# Design review: a minibinder against a Pedobacter DUF4926 protein

The target is a DUF4926 domain-containing protein from Pedobacter, and the sequence used here may be a single domain of it. Its binding site is the exposed edge of a β-sheet, together with a neighboring aromatic patch and a short helix.

Target sequence: MKILNQDTPTGELNDLKVGDKISNGIGTFGEIDSIIFESGDGYWEYTFALVGGDFIQVKKLIPTC

Starting binder, 85 residues: GPSLDELLLYPDGILRIRIVVKGNRITLTIRATSKKRSAVYTVEVKSYRMYIDEEDNHNYLAVEQDGKEYKFDLDKKRLVEVREQ

Here is the predicted structure of the unmutated complex.
């Protein structure tokens, strides 16, 4: 079971699939039901919706130029 | 429905991309903005991959739709290549 946090490299986040089992290391864990990626102003955000209704989110700060 | 070819109307624009993967469906939502126009395109795509190119160290998104591959530079927020498959 992979543990995700704000230091998790984007390559590892990009490799996750629906059905993978993940945890945030602080009590939230489960099987990925859906994946949402969003590019925003100065950040990228990954939301992994879990079976059962919980979410794990990772926000990667991206330098703006 | 709309085609990702519409994005060719934004050569100097900014493309903000959202990807939703649920079940076996991949939905791409693109907010396109330039000085002349803005629009939101929502399309279903066959596949996608995100990767870092070792030469320029940029993050890319490659998307397959309707026999074409669309390559986005996620750091520059631009469509940079369209290839026939």
């Amino acid at each position: 079971m992979k543990i995700l946090n704000q230091d998790t490299p984007t390559g590892e986040l990009n490799d996750l699939k629906v059905g993978d089992k993940i945890s945030n290391g602080i009590g939230t864990f489960g099987e990925i039901d859906s994946i949402i990626f969003e590019s925003g102003d100065g950040y990228w955000e990954y939301t992994f919706a879990l079976v059962g209704g919980d979410f794990i989110q990772v926000k990667k700060l991206i330098p703006t130029c | 429905g709309p085609s990702l070819d519409e994005l060719l109307l934004y050569p100097d624009g900014i493309l903000r991309i959202r990807i939703v993967v649920k079940g076996n469906r991949i939905t791409l939502t693109i907010r396109a903005t330039s000085k002349k126009r803005s629009a939101v395109y929502t399309v279903e795509v066959k596949s996608y991959r995100m990767y870092i190119d070792e030469e320029d160290n940029h993050n890319y998104l490659a998307v397959e739709q309707d026999g074409k591959e669309y390559k986005f530079d996620l750091d520059k927020k631009r469509l940079v290549e369209v290839r026939e498959q």

All structures and outcomes described here come from computation, and none rests on a binding measurement.

In the starting design, the binder's first strand pairs with the target's edge: binder Ile17, Ile19 and Val21 form backbone hydrogen bonds with target Ser39, Phe37 and Ile35, respectively. Salt bridges join binder Arg16 and Lys77 to target Asp41, binder Lys22 to target Asp33, and binder Arg31 to target Glu38. Beside the paired strands, binder Met50 lies against target Asn14 and Phe37, while binder Asn59 and Leu74 meet target Trp44.

Each mutant is built on and compared with the template, meaning the best design so far. Substitutions always refer to the binder.

## The paired strands and the aromatic patch

V21R, in the first strand, is computed to be unfavorable. Arginine keeps the backbone hydrogen bond to target Ile35, but its side chain rests on target Val18, whereas valine packed against Ile35 itself. The adjacent salt bridge from binder Lys22 to target Asp33 also disappears. A compact nonpolar residue seems to suit this hydrophobic spot better than a long, charged one.

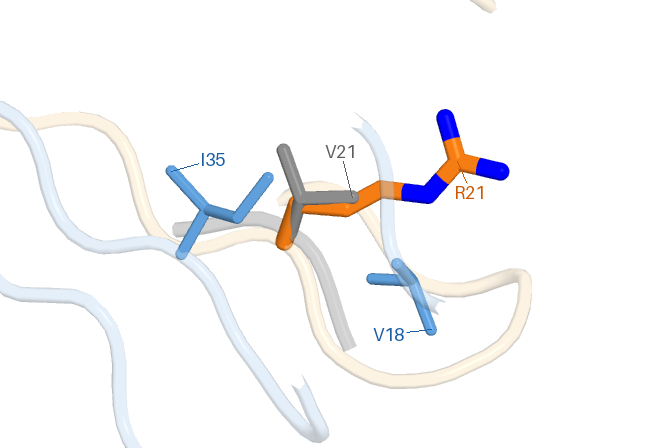
V21R, with the old side chain in gray, the new one in orange, and target Val18 and Ile35 in blue. Only one of the repeated predictions is pictured each time, with dashes for its possible hydrogen bonds; the discussion ignores those that don't recur across predictions.

With M50V, L74Y and D75W together, predicted affinity decreases sharply. In the binder's third strand, Val50 keeps target Phe37 but exchanges Asn14 for Trp44. In the binder's loop, Tyr74 adds target Ser39 to its Trp44 contact, and Trp75 reaches target Cys65, where aspartate only grazed target Ile62. The added aromatic bulk makes new contacts, but the loss cannot be assigned to any one substitution.

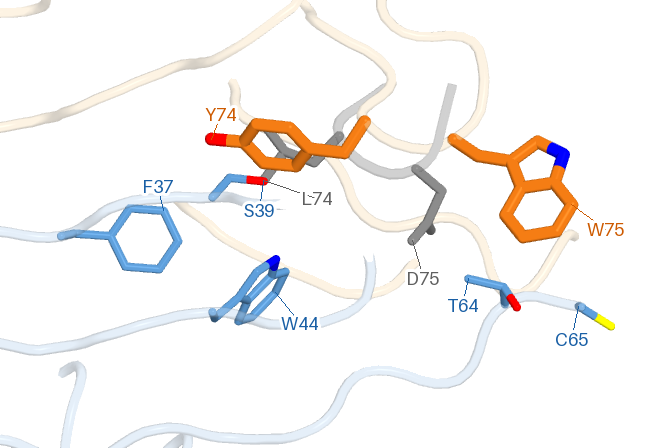
L74Y and D75W, with the old binder laid onto the new pose, near target Phe37, Ser39, Trp44, Thr64 and Cys65.

The mutant carrying I17R, V21M and L74Y is a much poorer predicted binder. Binder Arg17 retains the backbone pairing with target Ser39 but lacks a further hydrogen bond to that residue. Binder Met21 meets target Ile35 as valine did, and Tyr74 spreads across target Phe37, Ser39 and Trp44. The pose shifts, which suggests that the larger side chains do not all fit the original arrangement.

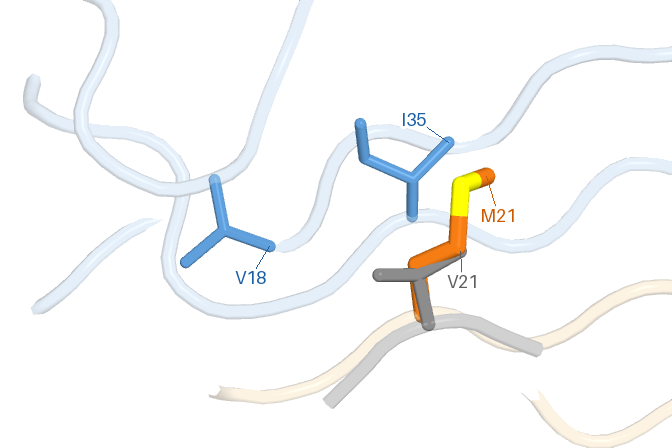
V21M beside target Val18 and Ile35.

Combining L9N, I19L and D73N increases predicted affinity, and this mutant becomes the template. Binder positions 9, in the helix, and 73, in the fifth strand, have no lasting target contact before or after. Binder Leu19 keeps the backbone pairing with target Phe37 but gives up isoleucine's packing against it. Meanwhile, binder Leu74 gains contact with that ring, and binder Asp75 with target Trp44. The loop may be settling better on the aromatic patch, though which substitution is responsible is unknown.

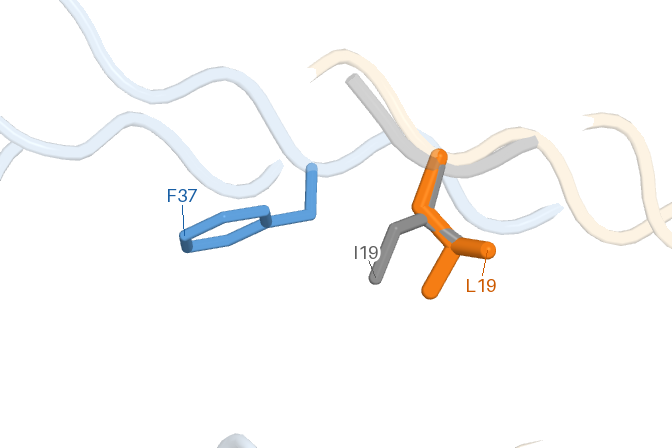
I19L beside target Phe37.

V21R, Y48F and Y70F together come out far behind in the prediction. Binder Arg21 stays paired with target Ile35 but brings its positive charge near target Lys17, a likely source of repulsion. Binder Phe48 loses tyrosine's faint contacts with target Leu16, Lys17 and Ile35, and position 70, in the fifth strand, stays out of contact. Binder Asp75 also lets go of target Trp44, and binder Lys77 of target Gly40. The result agrees with V21R alone, although the other substitutions may contribute.

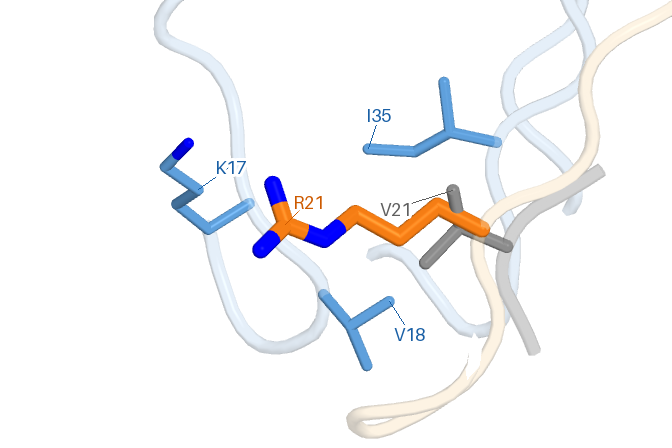
V21R near target Lys17, Val18 and Ile35.

## The rim: the target's Asp41 turn and short helix

K77Q, in the sixth strand, makes the modelled interaction stronger and is carried forward. In the template, lysine donates a hydrogen bond to the backbone of target Gly40. Glutamine only brushes target Ser39 and Gly40, while binder Arg16 gains packing against target Asp41. One possible reading is that removing a positive charge lets Arg16 sit more comfortably at this turn.

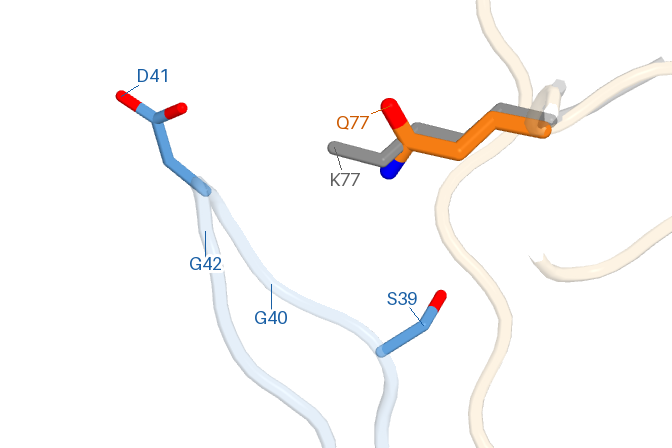
K77Q near target Ser39, Gly40, Asp41 and Gly42.

I52T leaves predicted affinity about the same, so the template stays. Isoleucine at this third-strand position only skims target Gly11, and threonine makes no persistent contact. There appears to be little here for a smaller, more polar residue to lose.

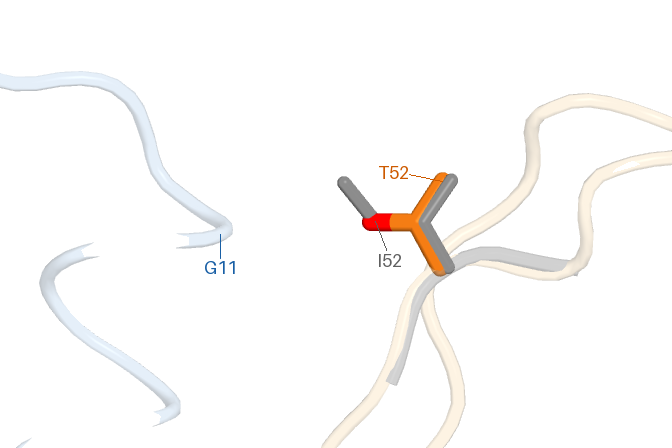
I52T near target Gly11.

R16H is computed to be roughly neutral and is not kept. In the binder's first strand, arginine lies against target Gly40 and Asp41 and forms a salt bridge with the latter. Histidine keeps the Gly40 contact and hydrogen-bonds to Asp41, so a polar partner for this carboxylate may be enough.

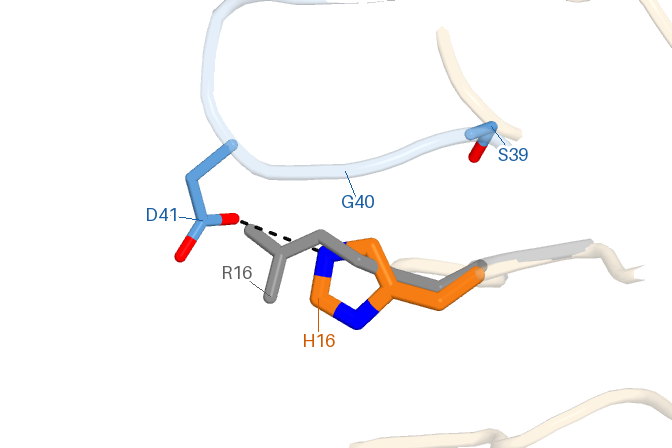
R16H beside target Ser39, Gly40 and Asp41.

## The binder's third strand

Predicted affinity decreases with M50T. Methionine spans target Asn14 and Phe37, whereas threonine stays with Asn14, adding a hydrogen bond to its backbone but losing the ring. Binder Arg16 also loses its contact with target Gly40 and its salt bridge to Asp41. The new polar bond apparently does not repay these losses.

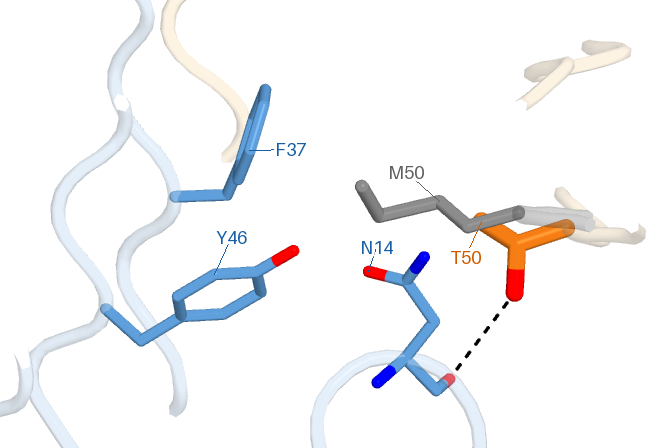
M50T among target Asn14, Phe37 and Tyr46.

M50V is computed to be strongly unfavorable. Valine likewise touches target Asn14 without reaching Phe37, and it lacks threonine's hydrogen bond, which may explain the larger drop. Binder Arg16 parts from target Asp41, and binder Asp75 from target Trp44. Both mutants suggest that a short, β-branched side chain fills position 50 poorly, with effects that spread across the interface.

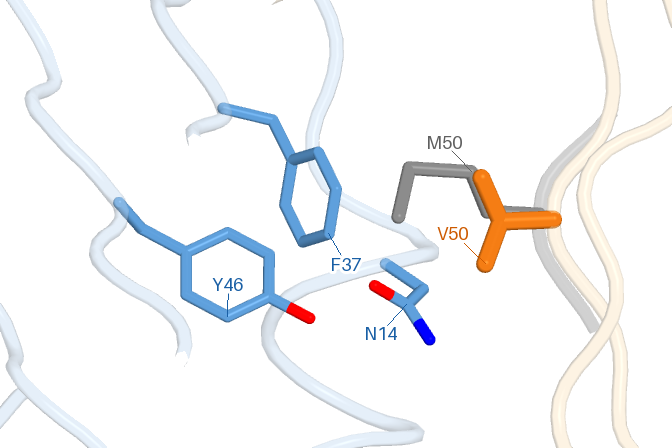
M50V among target Asn14, Phe37 and Tyr46.

The modelled interaction gets weaker with Y48M. Tyrosine lightly touches target Leu16, Lys17 and Ile35, while methionine holds no stable contact. Such marginal contacts do not clearly explain the result.

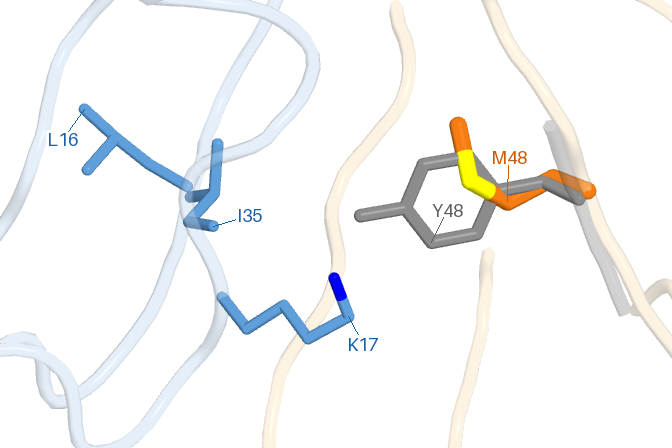
Y48M near target Leu16, Lys17 and Ile35.

## Around target Trp44 and the adjoining turn

R16K, L19Y and L74Y together give a poorer predicted binder. Binder Lys16 preserves the salt bridge to target Asp41 but loses arginine's packing on the turn. Binder Tyr19 adds side-chain contact with target Phe37, and Tyr74 touches target Phe37 and Trp44 as leucine did. Crowding around Phe37 is possible, but the contacts leave the cause open. Every mutant containing L74Y has fallen behind, always in the company of other substitutions.

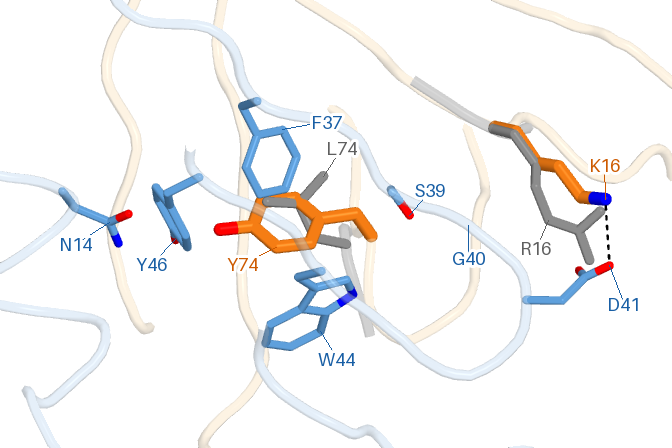
L74Y and R16K with target Asn14, Phe37, Ser39, Gly40, Asp41, Trp44 and Tyr46.

Q77T comes out level in the prediction, and the template keeps glutamine. Threonine gives up the glancing contacts with target Ser39 and Gly40, which suggests that they contribute little.

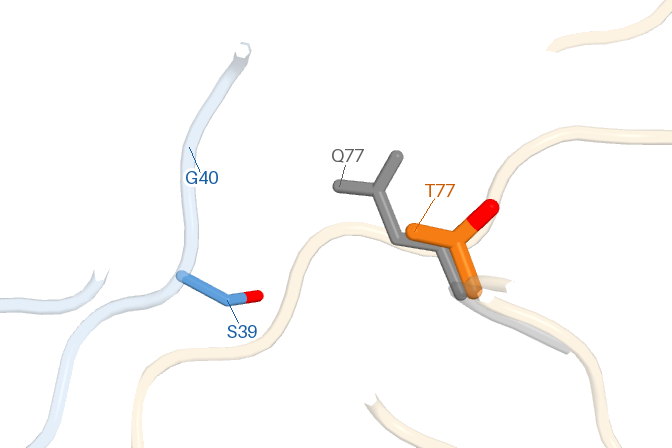
Q77T near target Ser39 and Gly40.

With V20D, M50L and L74V, predicted affinity is essentially unchanged, and none is retained. Binder Asp20 loses most of valine's contact with target Ile36, and binder Arg16 loses its packing on the turn. Binder Leu50 still spans target Asn14 and Phe37, and Val74 still covers target Phe37 and Trp44. Binder Ile52 gains contact with target Thr10, and binder Asn59 a hydrogen bond to target Tyr46. Leucine seems to have the reach that position 50 needs, although gains and losses may be cancelling.

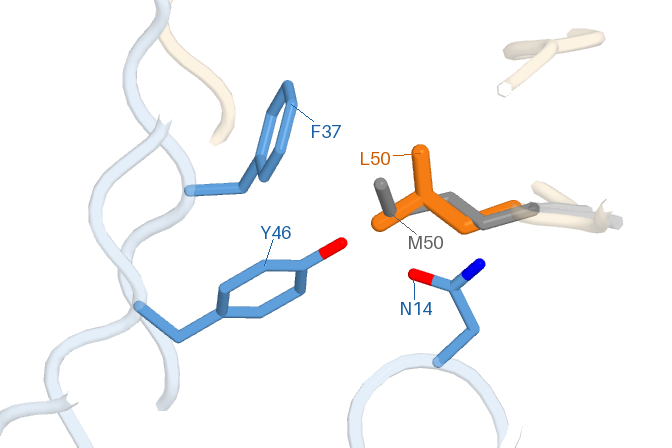
M50L among target Asn14, Phe37 and Tyr46.

D75N is computed to be favorable and joins the template. Both aspartate and asparagine at this loop position lie against target Trp44. With asparagine, the backbone of binder Leu74 gains a hydrogen bond to Trp44, binder Asn59 bonds to target Tyr46, and binder Ile52 meets target Thr10. A neutral amide is easier to shield from water than a carboxylate of similar size, which plausibly lets the loop seat more closely.

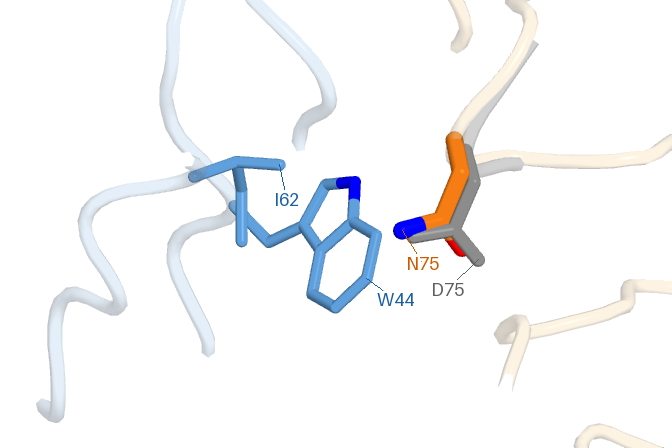
D75N beside target Trp44 and Ile62.

Q77M makes no appreciable difference to the modelled interaction and is set aside. Methionine only grazes target Gly40, and binder Arg16 loses its packing against target Asp41. Since glutamine, threonine and methionine perform alike, the earlier gain at position 77 probably comes from removing lysine.

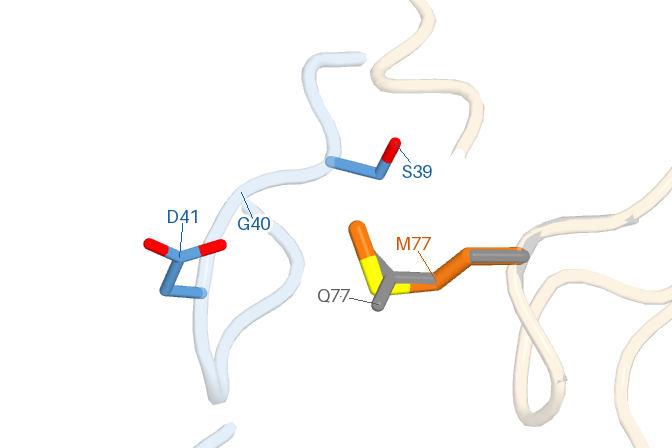
Q77M near target Ser39, Gly40 and Asp41.

N59M, in the fourth strand, ties with the template in the prediction and is not adopted. Asparagine hydrogen-bonds to target Asn14 and Tyr46 and rests on Trp44. Methionine keeps Trp44 and replaces the polar bonds with packing against target Thr10 and Phe37. Among other adjustments, binder Met50 loses target Tyr46 and binder Gln77 gains a hydrogen bond to target Asp41. The exchange appears to be about even.

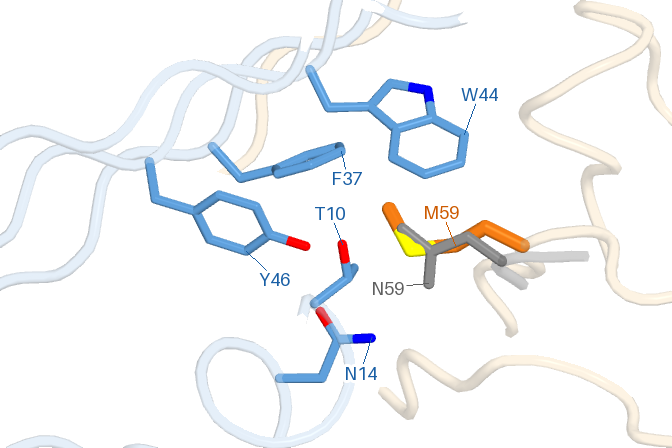
N59M among target Thr10, Asn14, Phe37, Trp44 and Tyr46.

## The whole interface

The best design is the template established by D75N. It carries L9N, I19L, D73N, D75N and K77Q, and it is a far better predicted binder than the starting design, with a confidently modelled interface.

Final sequence: GPSLDELLNYPDGILRIRLVVKGNRITLTIRATSKKRSAVYTVEVKSYRMYIDEEDNHNYLAVEQDGKEYKFNLNKQRLVEVREQ

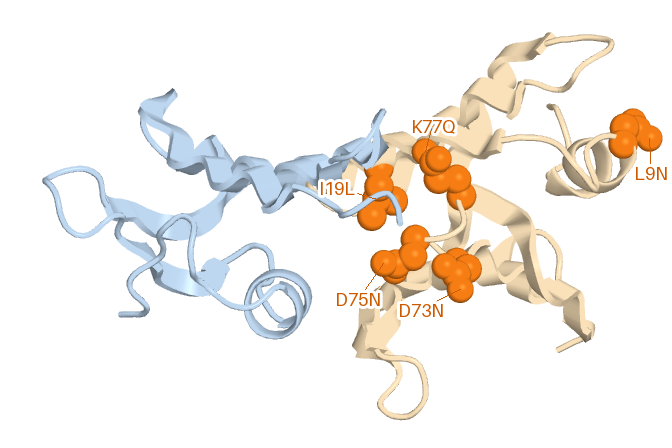
The final complex, with the target in pale blue, the binder in pale orange, and side chains that differ from the start as orange spheres.

The predictions favor a binder strand whose positions 17, 19 and 21 pair with target Ser39, Phe37 and Ile35. In the best design these are isoleucine, leucine and valine, with binder Val20 covering target Ile36. Binder Arg16, Arg18 and Lys22 meet target Asp41, Glu38 and Asp33, respectively, and a hydrogen-bonding histidine serves about as well at 16.

Over target Phe37, Trp44 and Tyr46, the predictions favor a nonpolar residue at binder position 50 long enough to span target Asn14 and Phe37: methionine, or possibly leucine. They also favor an aliphatic residue at 74 and asparagine over aspartate at 75. Position 59 accepts asparagine or methionine, position 77 does better uncharged, and tyrosine is worth keeping at 48.

The clearest things to avoid in the binder are arginine at 21, valine or threonine at 50, and lysine at 77. Bulky aromatics at 19, 74 and 75 also deserve caution, though the evidence against them comes only from combined substitutions.